The binder covered one face of the small ribosomal subunit protein bS6 from a Chlamydiota bacterium: the exposed edge of a β-sheet, the helix running beside it, and a few nearby loops. It was a 67-residue minibinder. Every complex described here was a computer model, and every binding outcome was a prediction drawn from such models, never a measurement.

Target sequence: MSKQQRVRLYEGMYILKSTLGEEAHQKALERIFGIITAQGGEVKKLFDMGRRRLAYEIKENREGHYILIFFEAPSSGLIEINRENGFHEDLLRSMIITAEVVPEEISFKQLVQV

Starting binder: GEFVAALNVKGDPPYAKGQLELMVKKLEEEAKKSPKNQKRIEKAAEEVKKMIKAGVTNASIVFIFKD

Backbone model:
Amino acid sequence: MSKQQRVRLYEGMYILKSTLGEEAHQKALERIFGIITAQGGEVKKLFDMGRRRLAYEIKENREGHYILIFFEAPSSGLIEINRENGFHEDLLRSMIITAEVVPEEISFKQLVQV
Amino acid sequence: GEFVAALNVKGDPPYAKGQLELMVKKLEEEAKKSPKNQKRIEKAAEEVKKMIKAGVTNASIVFIFKD
């Protein structure tokens, strides 16, 4: 433990606009990765959860592309990661919480977010 | 160790409310697992509940709780 800042494992559920074409979607993902790596983080695993209707979409047609990312980062970088996620035009939501393990597989029931 | 909960949500009011409610759920679940931080995490959850009542439509939130 020779470093001043210790990395921690996080899980982030990201919802991207579902209207992006394939190339724009990939670029939006790469920007998410760049926001993490700019703070000294490292993406450990990504689960593409697919396109899903948002919980509040009856009057407004709302779908999102759900992506679950496990990544390591210094905790001091989370404020900036969250701030930069706010500037990401194609990212509808990011919710990041501390995680204990990177799972090998994801059960839909364990990861379904409302 | 530490627990972090960070949220960035953009959208109309029903979407923002749902996402804030999810954050409350995650905070409340973590409070049960963390005796040292339980009161602080519960207070953070109450602050998010206040944002829901106020009709907040865009949110950028970071909570950091250390052992």
């Amino acid at each position: 433990m020779s470093k001043q800042q210790r990395v921690r494992l996080y899980e982030g559920m990201y919802i991207l606009k579902s209207t992006l074409g394939e190339e724009a979607h990939q670029k939006a993902l790469e920007r998410i990765f760049g926001i993490i790596t700019a703070q000294g983080g490292e993406v450990k695993k990504l689960f593409d959860m697919g396109r899903r209707r948002l919980a509040y979409e009856i009057k407004e047609n709302r779908e999102g592309h759900y992506i679950l990312i496990f990544f390591e980062a210094p905790s001091s970088g989370l404020i900036e990661i969250n701030r930069e996620n706010g500037f990401h035009e194609d990212l509808l939501r990011s919710m990041i919480i501390t995680a204990e393990v990177v799972p090998e597989e994801i059960s839909f029931k364990q990861l379904v977010q409302v | 160790g530490e627990f972090v909960a960070a949220l960035n949500v953009k959208g109309d009011p029903p979407y923002a409310k749902g996402q804030l409610e999810l954050m409350v759920k995650k905070l409340e679940e973590e409070a049960k697992k963390s005796p040292k931080n339980q009161k602080r995490i519960e207070k953070a959850a109450e602050e998010v509940k206040k944002m829901i009542k106020a009709g907040v439509t865009n949110a950028s939130i970071v909570f950091i709780f250390k052992d």

At the outset, the binder's first strand paired with the target's strand from Leu92 to Thr98. Its first helix lay over the target's Arg93, Met95 and Ile97, while its second strand met the target's Ile79 and Asn82. Each candidate was made from the running best and compared with it. Throughout, mutated residues belong to the binder, and the residues they touch belong to the target.

We begin with N8Y/V9I. Asn8 hydrogen-bonded to the backbone of Asn82 and paired, backbone to backbone, with Ser94; Val9 rested on Arg93. Predicted binding after these mutations was sharply reduced. No reliable pose emerged, perhaps because a tyrosine ring could not fit where the small amide had been.

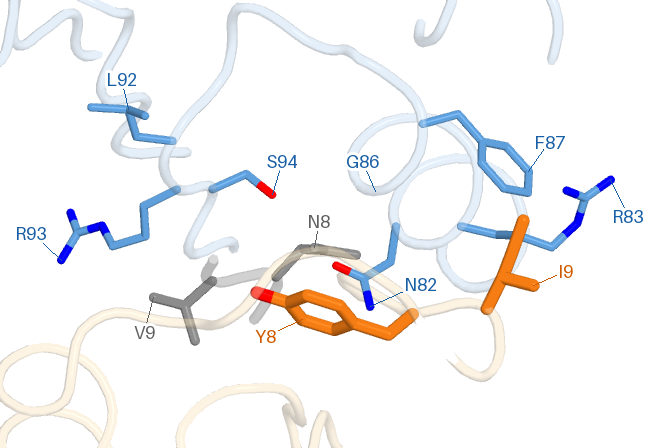
N8Y/V9I overlaid on the earlier pose near Asn82, Arg93 and Ser94, with old side chains gray, new ones orange and target residues blue. Only one of the repeated predictions is pictured each time, with dashes for its possible hydrogen bonds; the description keeps to bonds found in a majority of the models.

E2R/N8Q changed the same asparagine along with Glu2, which hydrogen-bonded to Arg8 and Ser75. This variant was predicted to bind less tightly than the running best, and its placement was uncertain. Glutamine kept the amide but may have reached too far, while arginine probably brought positive charge near the target's Arg8.

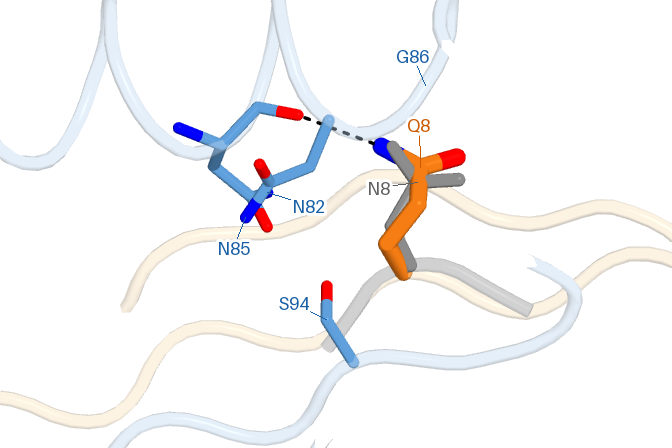
N8Q beside the target's Asn82 and Ser94.

The binder was next altered by E21G/I61L. Glu21 had no lasting contact, and Ile61 bonded to Asn82 through its backbone. The modelled grip stayed about as it was. Gly21 touched nothing steadily and Leu61 kept the bond, which did not need a particular side chain.

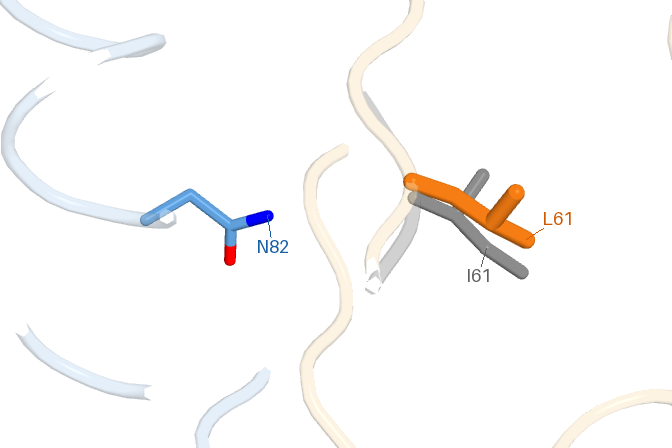
I61L beside the target's Asn82.

A6T/N8H paired another replacement of Asn8 with one of Ala6, which lay against Asn82 and shared a backbone bond with Ile96. This form was predicted to grip less tightly. With no trustworthy pose, I can only suggest that the larger side chains crowded the space between the paired strands and the target's helix.

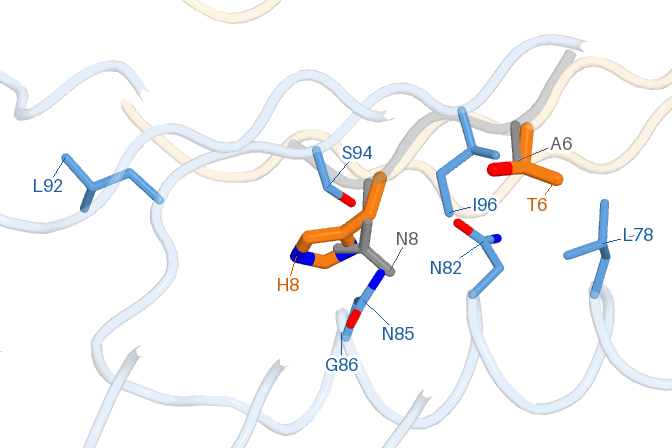
A6T/N8H near the target's Asn82, Ser94 and Ile96.

In A5E/I61Y, the old Ala5 grazed Ile96 and Ile97, and Ile61 had its backbone bond to Asn82. These mutations gave a lower computed affinity and no settled pose. A charge beside two isoleucines may have been costly, or tyrosine too bulky where leucine had fitted.

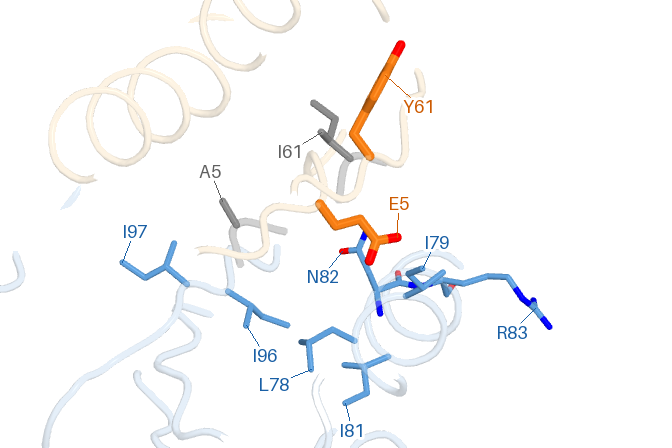
A5E/I61Y overlaid on the earlier pose near Asn82, Ile96 and Ile97.

G18S/K26R moved to the binder's first helix, where Gly18 brushed Tyr56 and Lys26 lay on Ile97. Predicted binding was essentially unchanged. Ser18 made no steady contact. Arg26 kept Ile97, reached Val114 and formed a salt bridge with Glu11, but exposed ion pairs often gain little over contact with water.

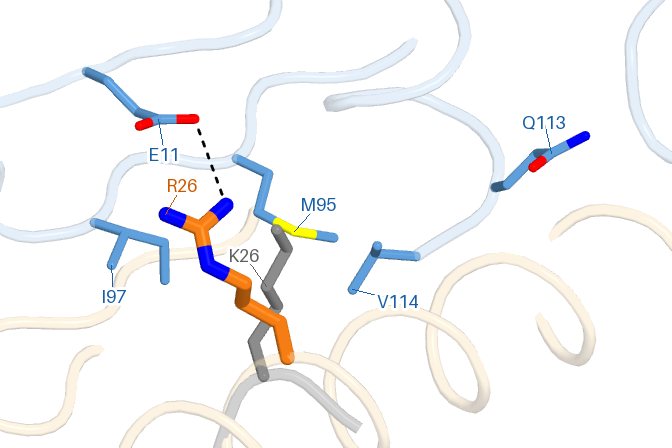
K26R with the target's Glu11, Ile97 and Val114.

G18E/K26I replaced the same glycine by Tyr56 and the same lysine on Ile97. The variant was expected to bind more tightly, and it became the running best. Ile26 sat on Ile97, while Glu18 only skimmed Leu54, Ala55 and Tyr56. Elsewhere, the binder's Glu2 gained a hydrogen bond to Tyr10, and its Phe3, Val4 and Lys10 lost some packing. A nonpolar partner plausibly suited Ile97 better than either charged one, though replacing glycine could also have steadied the helix.

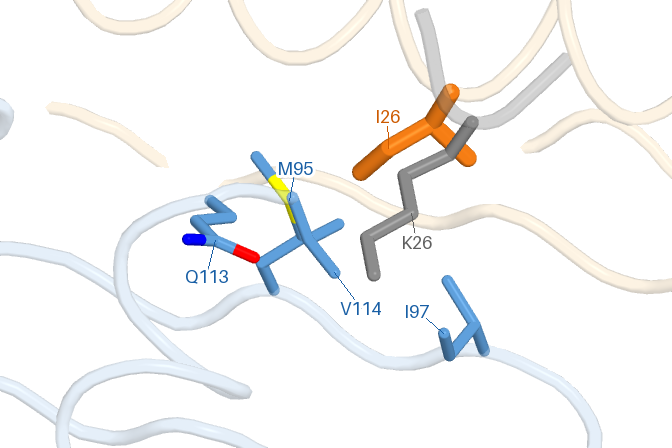
K26I near the target's Met95 and Ile97.

Then came Y15F/S60N. Tyr15 leaned on Leu54, Arg62 and Arg93, and Ser60 hydrogen-bonded to Asn82. The predicted grip tightened greatly, and both mutations were carried forward. Asn60 kept the bond, while Phe15 nestled against Ile15, Leu54, Leu92 and Arg93. Without a hydroxyl to bury, the ring could probably settle into this largely hydrophobic patch.

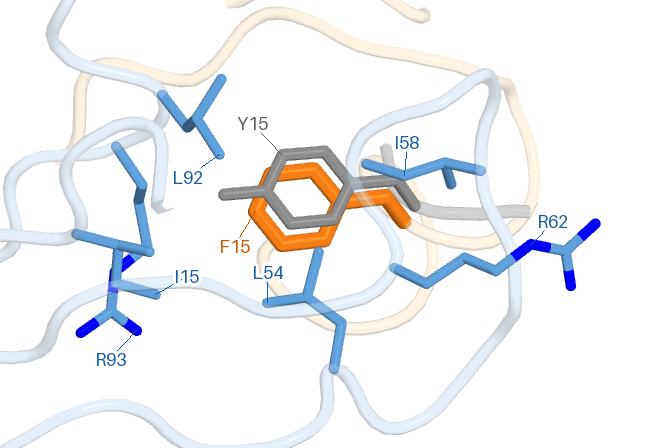
Y15F among the target's Ile15, Leu54, Leu92 and Arg93.

D12K/F15Y changed that ring together with Asp12, which lay against Ile58 and Lys59 and bonded to the latter's backbone. This form gripped far less tightly in the prediction. Lys12 found no steady partner and Tyr15 only grazed Ile15 and Arg93, although the binder's Ile26 reached Val114. The hydroxyl may have spoiled the packing, and lysine may have been repelled by the target's Lys59 and Arg62.

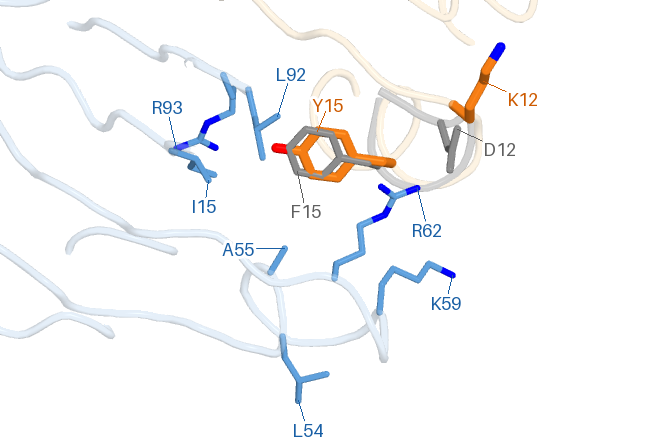
D12K/F15Y near the target's Ile15, Lys59, Arg62 and Arg93.

N8L/K25I replaced Asn8, still bonded to Asn82 and Ser94, and Lys25, which had no regular partner. The computed affinity was badly compromised, and no pose was dependable. Leucine is close to asparagine in shape but cannot hydrogen-bond through its side chain, so the lost polar link was a likely cause.

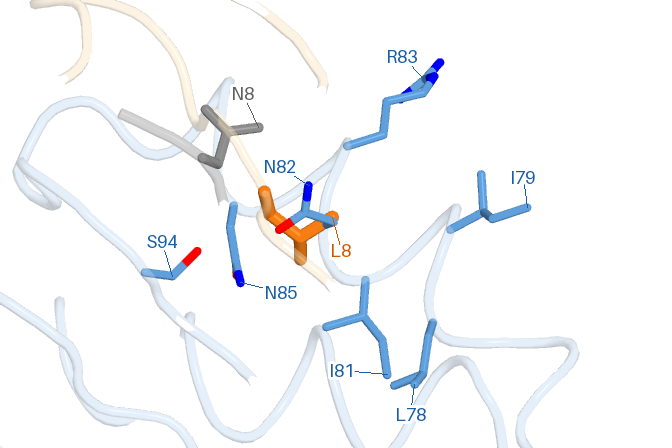
N8L overlaid on the earlier pose near Asn82 and Ser94.

On to E2R/N60H. By now Glu2 formed a salt bridge with Arg8 and hydrogen bonds with Tyr10 and Ser75, while Asn60 bonded to Asn82. Predicted binding fell steeply, leaving the pose unresolved. Reversing the charge opposite Arg8 was the natural suspect, though histidine could have contributed.

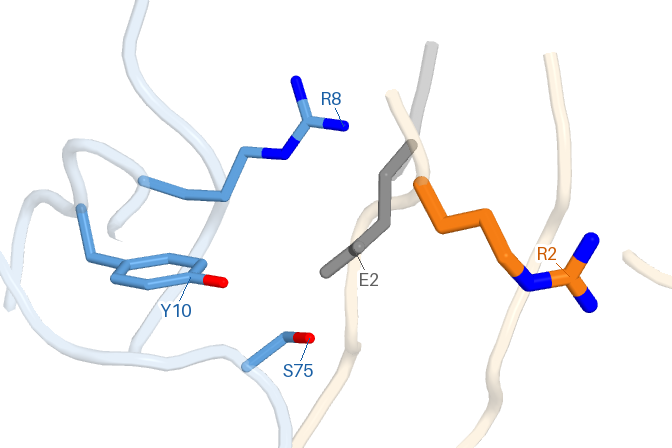
E2R overlaid on the earlier pose near Arg8, Tyr10 and Ser75.

E2M/M23D replaced that salt-bridging glutamate and Met23, which lightly touched Met95. The variant was predicted to bind far less tightly than the running best. Met2 merely packed against Arg8 and Ser75, and Asp23 formed a salt bridge with Arg93. The binder shifted: its Leu7 and Phe15 left Arg93, and its Lys10 lost the backbone bond to Leu92. The new ion pair seemed a poor trade for those contacts.

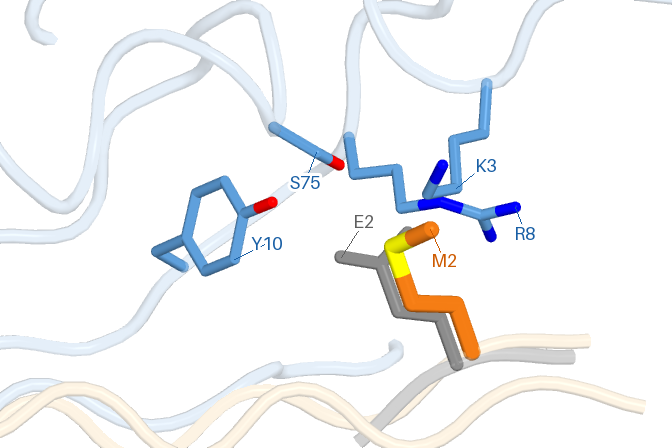
E2M with the target's Arg8, Tyr10 and Ser75.

D12L/L22A took Asp12 from the loop at Ile58 and Lys59, and Leu22 from Met95 and Val112. The modelled grip loosened greatly. Leu12 only brushed Arg62, and Ala22 hardly reached Met95. Losing a hydrogen bond and a hydrophobic contact together probably explained the drop.

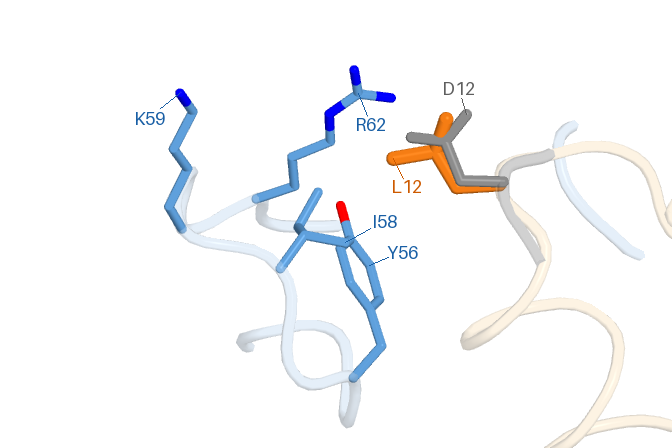
D12L near the target's Ile58, Lys59 and Arg62.

A6K/N8D revisited Ala6, beside Asn82 and Ile96, and Asn8, bonded to Asn82 and Ser94. This form was expected to grip far less tightly, and it could not be placed reliably. Aspartate cannot normally donate a hydrogen bond to a backbone carbonyl, and lysine was probably too long for alanine's space.

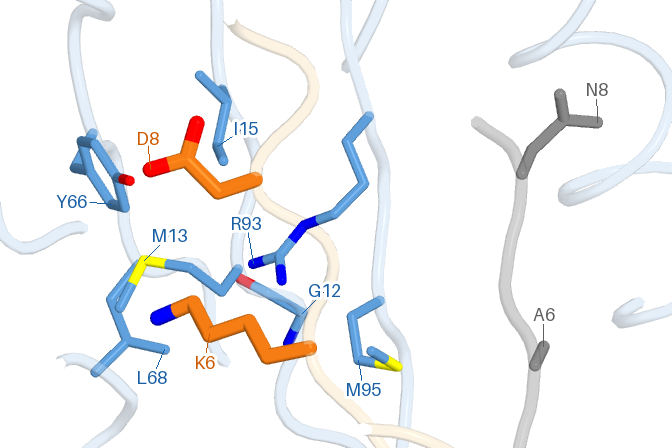
A6K/N8D overlaid on the earlier pose, with the target's Ile15, Arg93 and Met95.

In F3Y/V9A, the old Phe3 just touched Thr98 and Val9 rested on Arg93. Predicted affinity was severely compromised, with no convincing pose. Alanine offers less packing and favors strands less than valine, but the contacts could not tell us which mutation mattered.

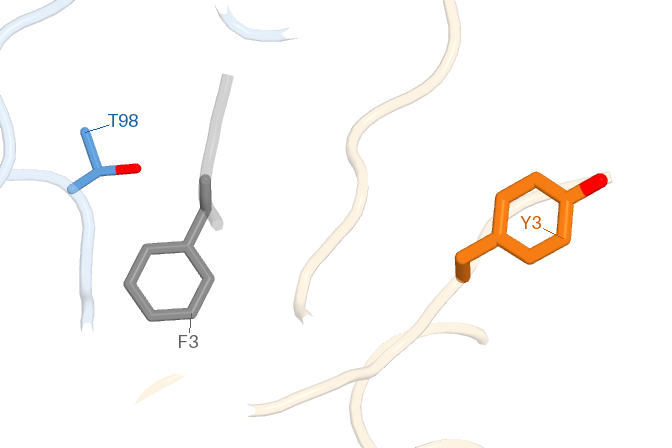
F3Y overlaid on the earlier pose beside Thr98.

A16V/M23L changed Ala16, which had no steady contact, and Met23, at the fringe of Met95. Predicted binding improved, and this became the running best. Val16 still had no partner and Leu23 only grazed Met95, while the binder's Ala6 lost its packing on Asn82 and its Lys10 a bond to Asn85. The contacts did not explain the gain.

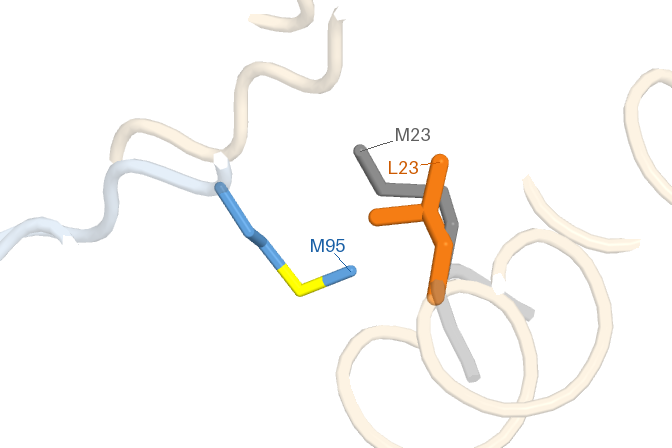
M23L beside the target's Met95.

E18G/N60S restored two starting residues, replacing Glu18, which skimmed Ala55, and Asn60, bonded to Asn82. The variant was predicted to bind about as tightly as the running best, which was retained. Gly18 brushed Tyr56 and Ser60 kept the bond; the binder's Ala6 regained Asn82, and its Phe15 lost Leu92. This suggested that Ile26 and Phe15 had mattered more than their companion mutations, though neither was introduced alone.

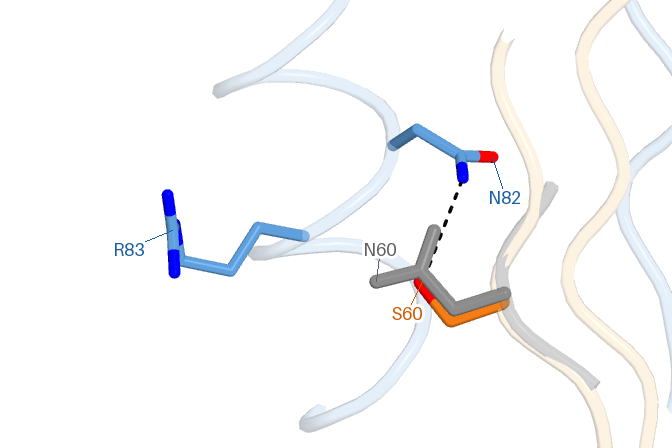
N60S near the target's Asn82 and Arg83.

I52L/N60S combined the same reversion at the Asn82 contact with a change to Ile52, which had no steady partner. The modelled grip held about level, so neither mutation was kept. Leu52 stayed out of contact and Ser60 bonded to Asn82. The binder's Ala6, Asn8 and Asp12 gained contacts with Asn82, Gly86 and Arg62, respectively, while its Val4 left Leu78. Either small polar residue apparently served at position 60.

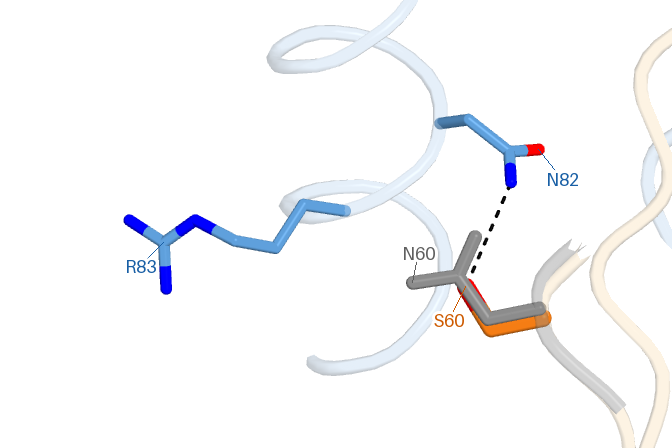
N60S with the target's Asn82 and Arg83.

The best design overall was therefore the A16V/M23L candidate, carrying Y15F/A16V/G18E/M23L/K26I/S60N in all. It had a confidently modelled interface and was predicted to bind far more tightly than the start.

Final binder: GEFVAALNVKGDPPFVKEQLELLVKILEEEAKKSPKNQKRIEKAAEEVKKMIKAGVTNANIVFIFKD

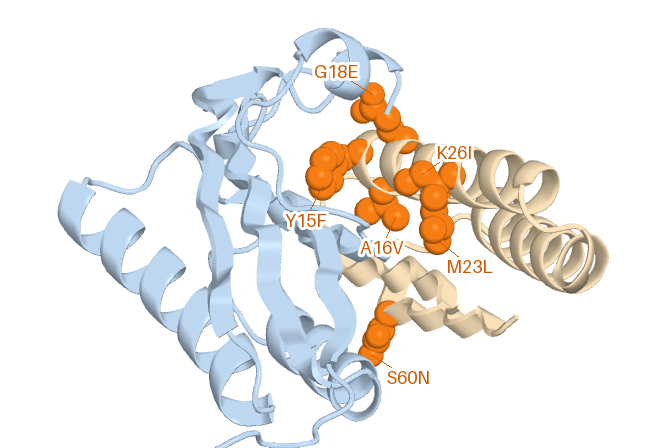
The final complex, with the target pale blue, the binder pale orange and side chains that differ from the start as orange spheres.

So what did this target want? Remembering that the mutations came in pairs, the predictions favored an intact binder strand, from Val4 to Lys10, paired with the target's sheet edge. That strand did best with an acid at position 2 facing Arg8, alanine at 6, asparagine at 8 bonding to the backbone of Asn82, and valine at 9 on Arg93. In the following loop, aspartate at 12 was preferred to lysine or leucine.

Along the binder's helix, the predictions favored phenylalanine at 15 against the target's Ile15, Leu54 and Leu92, and aliphatic side chains at 22, 23 and 26 over Met95 and its neighbors. Serine or asparagine at 60 could serve Asn82. They argued against replacing Asn8, removing the negative charge at 2, crowding position 6, burying a hydroxyl at 15, or trading hydrophobic packing for a new salt bridge.